# Reshaping a helical minibinder against a histidine triad protein

The starting design was a 74-residue minibinder that rested its first and third helices against a bacterial histidine triad nucleotide-binding protein.

Target sequence: MSEKDCIFCKIIAGEFNTEFIVDEPEYVAFHDINPKAPVHALVVPKEHFASLNEINDPMLMGKLLEGVKKTAQKLGVGENFRTVVNTGKGAGQVVFHAHFHVLGGKVLP

Starting binder sequence: GSSLWQEGAMDEARTVMATLLGLIKDPGKRKKVERLAREYLRRLARARDPDEAQALMNEFLREVFRIMAERASR

Modelled complex:
């Protein structure tokens, strides 16, 4: 289910020895460990989908959004966070493995 | 001009690069990837269209994979 040249597939496969914030059967969450940056995490399906448009299972979509909420809660921003999903090159997607940005902290754009 | 894709690509690239740098434990490799990330962000800022932005990011990630595969022979 992985793409051999996909950075997120490699992270999910353990190639970076990542400590995941959340690790569920369908998705992982991980974050930037820079202590001076705003809270920023990614929620990423374990199965490789190139974009949101390739996810067709409503149950998986629900689990990913629950994952976003769970991740925001674990990072202490559950009361105020933004979720961003860039779908396609025309929206600025540059890594083609579907992922949900969770943004929070002192500054939100 | 300034557009949805251009703002999005810069934000996404910064996010992915920062996330990736936080995951690299080897300080030497992290420093190499940090320098690479700064160079590619400058090139992305000058990208003319979404295809060029995607190609630049793909090129960046290929270079990261090479750096991560380097032996610590020195």

Helix 1 ran from the target's Gly90–Val95 stretch across the strands carrying Phe30, His40 and His101. Helix 3 reached from the target's Lys89 to Ile7 and Phe16. All structures and changes in binding described here were computed, and none was measured experimentally. Each design was built on the baseline, the best design up to that point, and compared with it.

## The strand face and the ends of the helices

The first design carried Thr15Leu, where threonine had lain against the target's His40 and His101. It outperformed the starting design by a wide margin in silico and became the baseline. Leucine also reached the target's Leu103, and the binder's Thr19 gained a hydrogen bond to His40. A longer, nonpolar side chain probably filled this site better, and leucine also suits a helix.

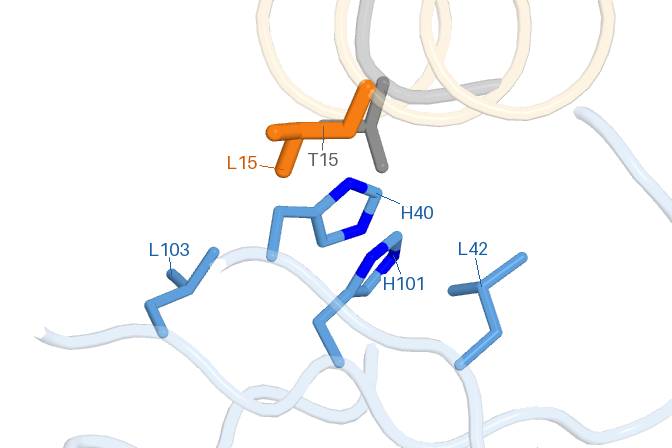
Thr15Leu beside the target's His40, Leu42, His101 and Leu103, with the old side chain gray, the new one orange and target residues blue. Throughout, dashed lines are the polar contacts of just the one model drawn; the text follows the consensus of the predictions, so the two can differ.

Leu4Phe/Met68His changed residues touching the target's Ala91 and Phe16, respectively. The calculation favored the pair, and both were carried forward. Phe4 stayed on Ala91, while His68 kept the Phe16 contact and hydrogen-bonded to the backbone of the target's Glu15. Either the broader ring or the added bond could have helped.

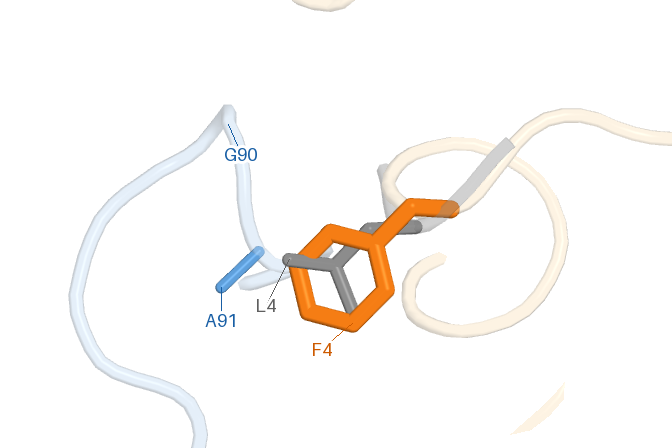
Leu4Phe near the target's Gly90 and Ala91.

## Along helix 1

Next came Glu12Val/Thr19Asp. Glu12 had hydrogen-bonded to the target's Asn86, His99 and the backbone of Val94 and Val95, while Thr19 had touched Phe30 and Leu42 and bonded to His40. This design was strongly disfavored, and no reliable binding arrangement emerged. Valine cannot make glutamate's side-chain bonds, and aspartate brought charge to a largely nonpolar patch, so either could have been responsible.

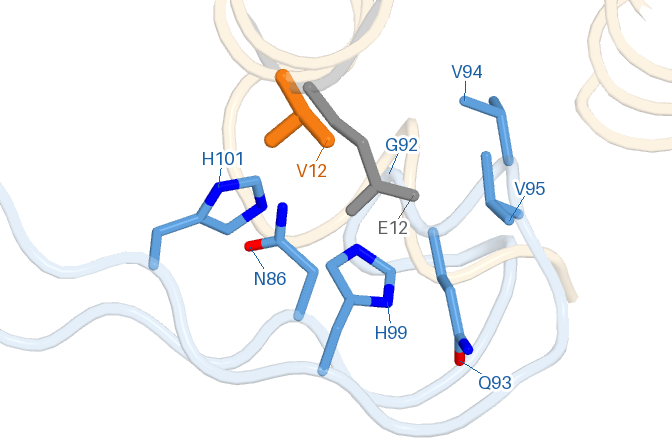
Glu12Val, overlaid on the earlier design's pose, among the target's Asn86, Val94, Val95 and His99.

Val16Pro/Leu23Asn replaced a valine lying against the target's Phe8 and Val95 and a leucine against Ile11, Thr18 and Phe30. It underperformed badly in silico, with the binder's placement left uncertain. Proline may have disrupted the helix, and asparagine is a poor substitute for nonpolar packing.

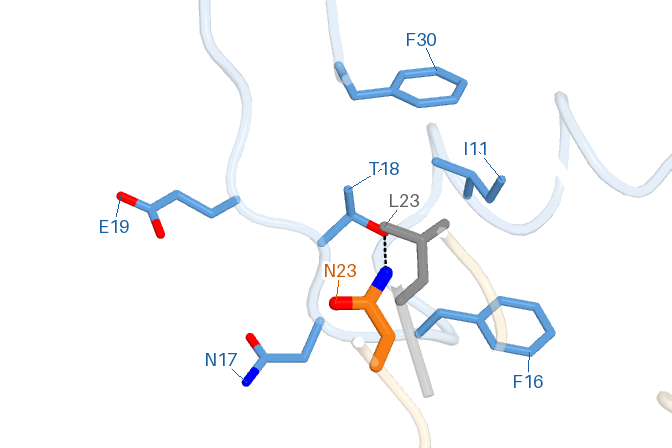
Leu23Asn near the target's Ile11, Thr18 and Phe30.

Ala9His enlarged a residue that sat against the target's Gly92. The calculation strongly disfavored it. Histidine still touched Gly92, but the binder's Glu12 lost its bond to the target's Val95 backbone and gained one to His101, while the binder's Met57 left Val95. The ring probably needed more room than this close approach allowed, disturbing neighboring contacts.

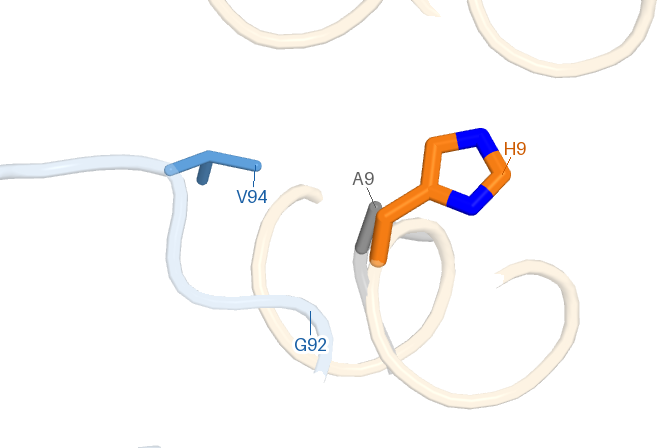
Ala9His beside the target's Gly92 and Val94.

In Ile24Pro/Pro50Met, the original isoleucine had only grazed the target's Phe16, and the proline had rested on Lys89. The design underperformed the baseline in silico. Met50 kept the Lys89 contact, but Pro24 made no lasting one, and the binder's Glu12 and Thr19 lost their bonds to the target's Val95 and His40. Moving prolines may have shifted how helix 1 sat.

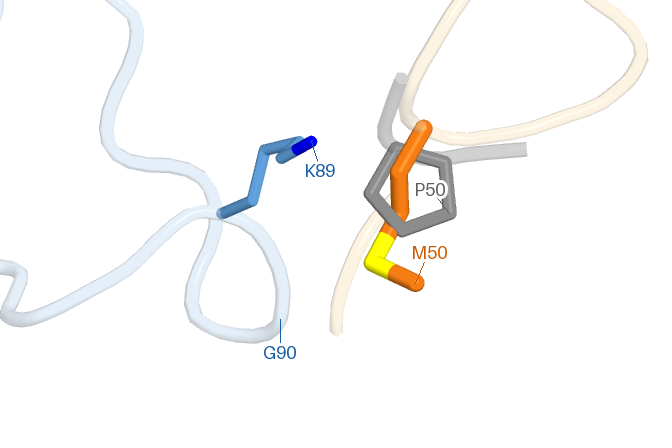
Pro50Met near the target's Lys89 and Gly90.

Ala18Met/Thr19Ile altered an alanine brushing the target's Asp32 and the threonine bonded to His40. The calculation rated it about level with the baseline, which was retained. Met18 remained marginal, while Ile19 spread over the target's Phe30–Asp32 and His40–Leu42. Broader packing may have offset the missing hydrogen bond and the loss of contact between the binder's Leu23 and Phe30.

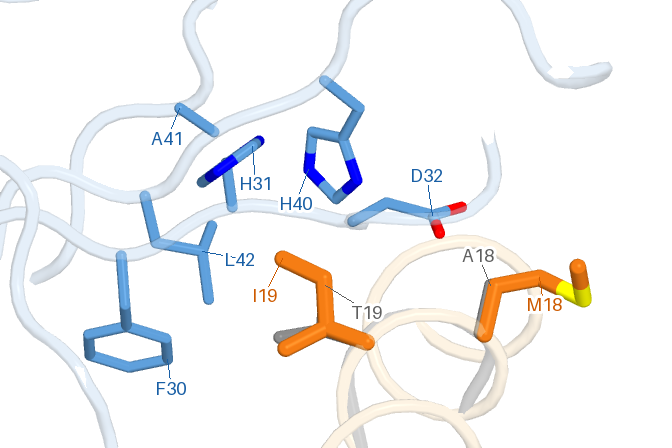
Thr19Ile and Ala18Met near the target's Phe30, Asp32, His40 and Leu42.

Glu12Thr/Asp51Asn changed the hydrogen-bonding glutamate and an aspartate that formed a salt bridge with the target's Lys89. In silico, it underperformed severely. Thr12 bonded only to the target's Asn86, and Asn51 made a neutral hydrogen bond to Lys89. Threonine was probably too short to sustain glutamate's network, although the lost salt bridge may also have mattered.

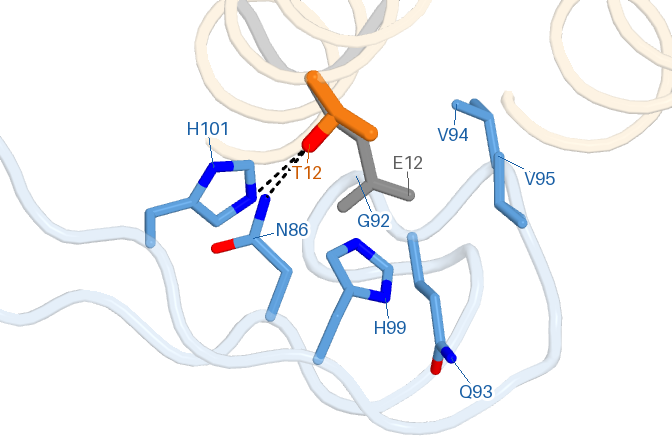
Glu12Thr among the target's Asn86, Val94, Val95, His99 and His101.

Ala9Asn/Thr19Tyr revisited the alanine on the target's Gly92 and the threonine beside Phe30, His40 and Leu42. It was heavily disfavored by the calculation. Asn9 only skimmed the target, and Tyr19 touched Phe30, His31 and Leu42 without bonding to His40. The binder's Leu23 and Met57 also lost contacts, suggesting crowding at one or both substituted sites.

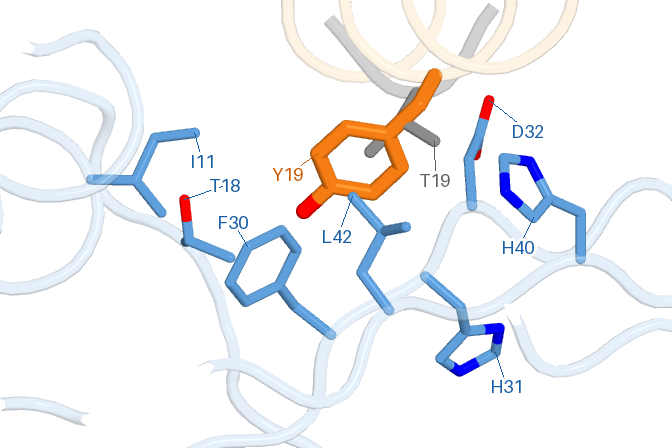
Thr19Tyr beside the target's Phe30, His31, His40 and Leu42.

Leu15Thr/Ala18Leu/Leu23Ala exchanged the leucine on the target's His40, His101 and Leu103, the alanine near Asp32, and the leucine on Ile11, Thr18 and Phe30. This combination greatly underperformed in silico. Thr15 bonded to His40 but lost Leu103, and Ala23 retained only Thr18. New contacts from Leu18 to the target's Asp32 and Ile33 apparently could not repay the lost packing.

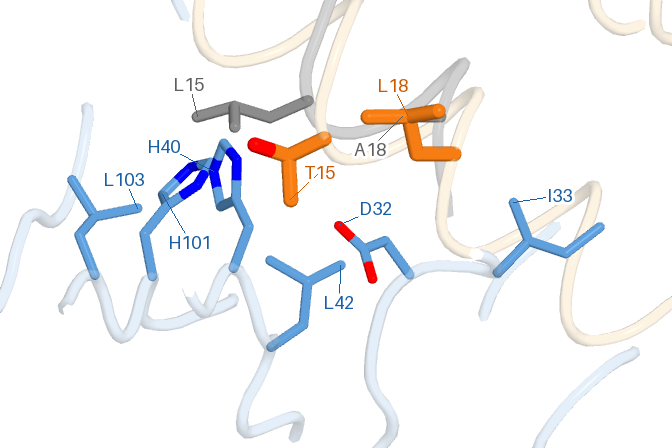
Leu15Thr and Ala18Leu near the target's Asp32, Ile33, His40, His101 and Leu103.

Leu23Ala was then tried alone, shortening the side chain that spanned the target's Ile11, Thr18 and Phe30. It was disfavored, though less sharply than the triple substitution. Only the Thr18 contact survived, which suggested that leucine's reach into this nonpolar patch was useful in itself.

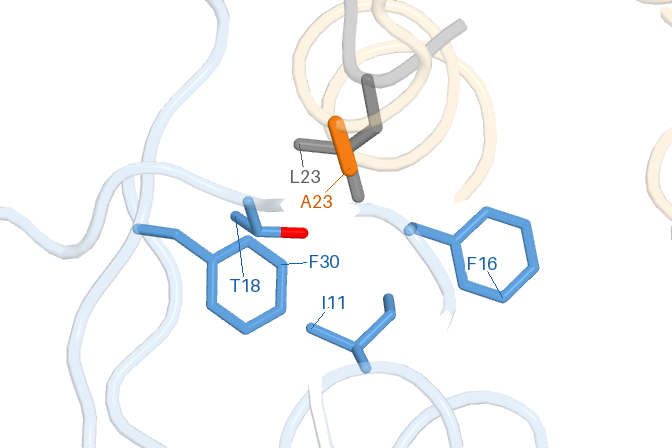
Leu23Ala facing the target's Ile11, Phe16, Thr18 and Phe30.

Ala9Asn/Leu15Arg changed the residues on the target's Gly92 and its His40, His101 and Leu103 patch. The calculation disfavored this design by a large margin. Arg15 kept leucine's partners, Asn9 made little contact, and the binder's Glu12 and Met57 lost their holds on the target's Val95. That pattern echoed Ala9His and pointed toward position 9, though placing a charge beside Leu103 may have added a cost.

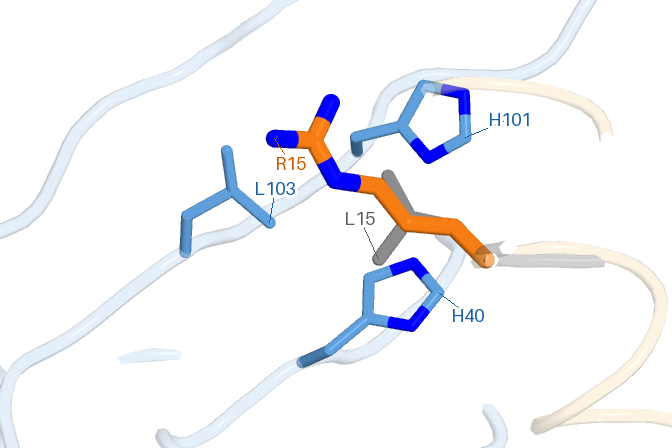
Leu15Arg against the target's His40, His101 and Leu103.

Ala18Phe/Thr19Asp/Leu20Ala replaced the alanine near the target's Asp32, the threonine bonded to His40, and a leucine lightly touching Ile7 and Ile11. It underperformed markedly in silico. Phe18 reached the target's Ala37 and His40, but Asp19 retained only Leu42 and Ala20 had no stable partner. Aspartate again seemed poorly suited to the site, though its effect was not isolated.

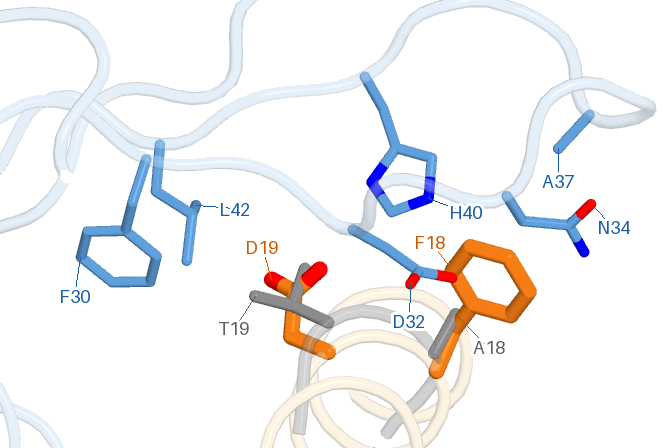
Thr19Asp and Ala18Phe near the target's Phe30, Ala37, His40 and Leu42.

Gly8Tyr/Leu20Tyr put large rings where glycine had skirted the target's Asn86, Ala91 and Gly92, and leucine had skirted Ile7 and Ile11. The calculation strongly disfavored it and gave no dependable pose. One or both rings may have been too bulky, since sparse contact need not mean spare room.

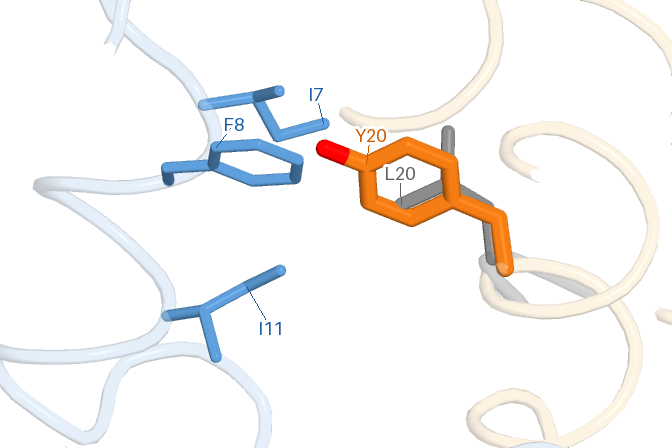
Leu20Tyr near the target's Ile7, Phe8 and Ile11.

## Helix 3 and the surrounding positions

Gln54Ala/Val64Phe changed a glutamine resting on the target's Phe96 and a valine with no persistent target contact. It outperformed the baseline in silico and replaced it. Ala54 lay against the target's Lys89 and Phe96, while Phe64 reached Ile7 and Phe16. This new nonpolar contact was a plausible source of the gain, though the smaller residue at 54 may also have fitted better.

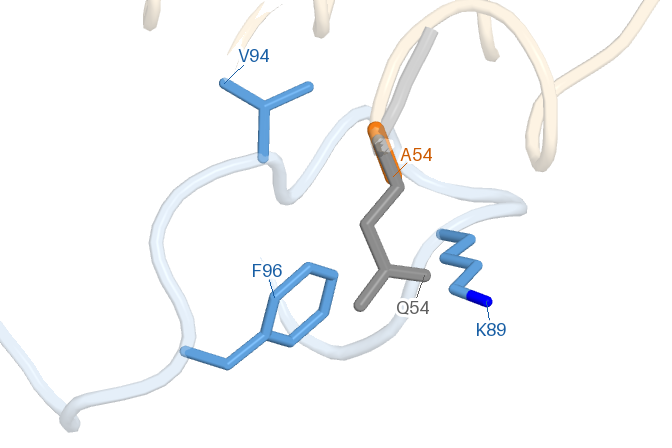
Gln54Ala beside the target's Lys89, Val94 and Phe96.

Gly8Asn/Phe64Met/Phe65Tyr altered the glycine near the target's Ala91, the phenylalanine on Ile7 and Phe16, and its neighbor on Ile7 and Lys10. The trio was favored by the calculation and became the baseline. Asn8 bonded to the Ala91 backbone, Met64 preserved the packing, and Tyr65 extended to the target's Phe16 and bonded to Glu15. The binder's Lys25 also gained a bond to the target's Asn17 backbone. Adding polar contacts while keeping nonpolar ones probably helped, but no single substitution could be credited.

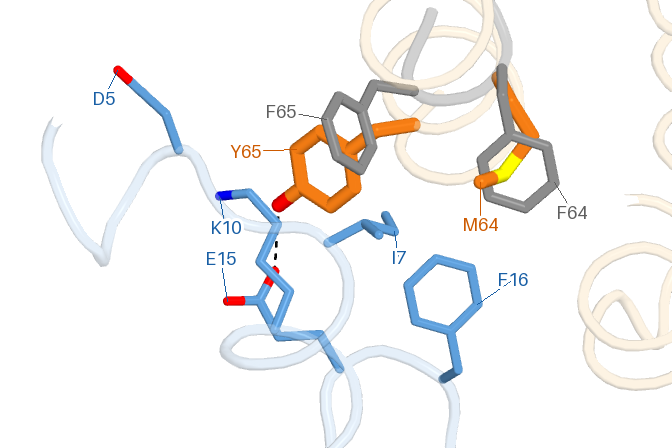
Phe65Tyr and Phe64Met near the target's Ile7, Lys10, Glu15 and Phe16.

Val33Ala/Ala55Arg involved positions in helices 2 and 3 that had no regular contact with the target. The design performed much like the baseline in silico and was not kept. Neither new side chain engaged the target, consistent with the lack of change.

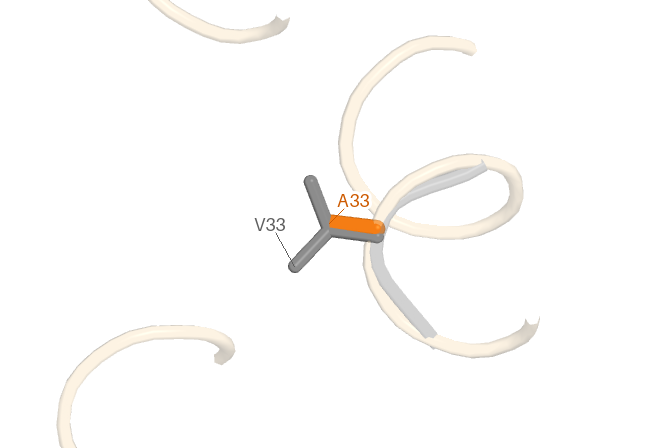
Val33Ala, with no target residue close enough to be drawn.

Leu15Thr/Tyr65Phe reverted the leucine on the target's His40, His101 and Leu103 and the tyrosine bonded to Glu15. The calculation disfavored it. Thr15 lost Leu103, the binder's Thr19 lost its bond to His40, and Phe65 kept its packing without the Glu15 bond. The result agreed with the earlier preference for Leu15 but left the value of tyrosine's hydroxyl unresolved.

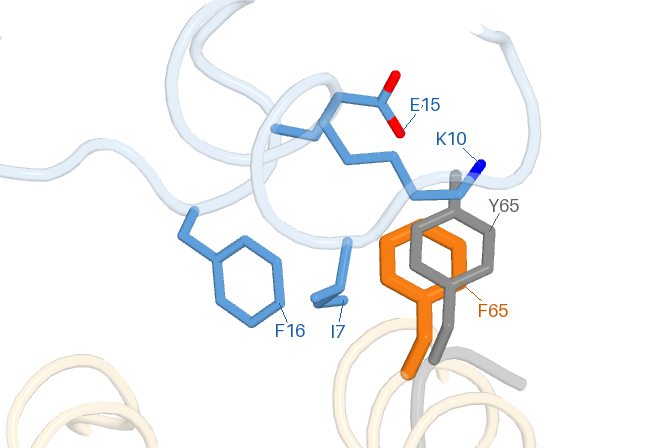
Tyr65Phe beside the target's Ile7, Lys10, Glu15 and Phe16.

## The complex as a whole

The best design overall carried Leu4Phe/Gly8Asn/Thr15Leu/Gln54Ala/Val64Met/Phe65Tyr/Met68His. It far outperformed the starting design in silico, and its interface was predicted with confidence.

Final binder sequence: GSSFWQENAMDEARLVMATLLGLIKDPGKRKKVERLAREYLRRLARARDPDEAAALMNEFLREMYRIHAERASR

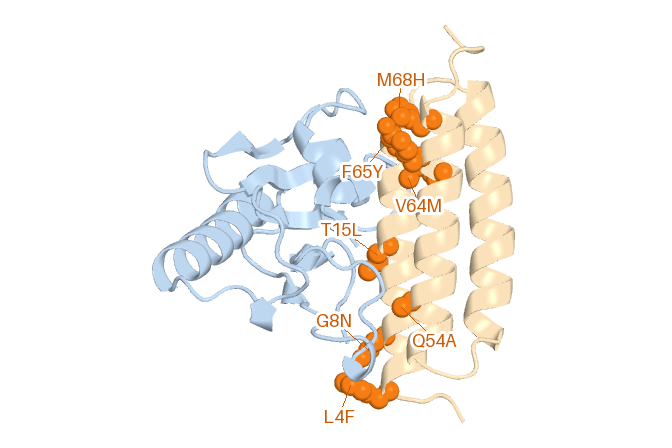
The final complex, with the target pale blue, the binder pale orange and side chains that differ from the start shown as orange spheres.

On helix 1, the predictions favored leucine at 15 to reach the target's Leu103, a small alanine at 9 against Gly92, and leucine at 23 to cover Ile11 and Phe30. Single substitutions supported each of these. Combined substitutions suggested keeping Glu12 for its bonds to the target's Asn86, His99 and backbone, and a compact, uncharged residue such as threonine or isoleucine at 19.

The favored designs also kept the binder's Val16 and Met57 on the target's Val95 and its Asp51 paired with Lys89. They gained a sizable nonpolar side chain at 64 against the target's Ile7 and Phe16, with Asn8, Tyr65 and His68 supplying hydrogen bonds around the edges. The predictions argued against enlarging position 9 or trimming the two leucines and, less conclusively, against replacing Glu12, adding charge at 15 or 19, placing tyrosine at 8, 19 or 20, or introducing proline in or just after helix 1.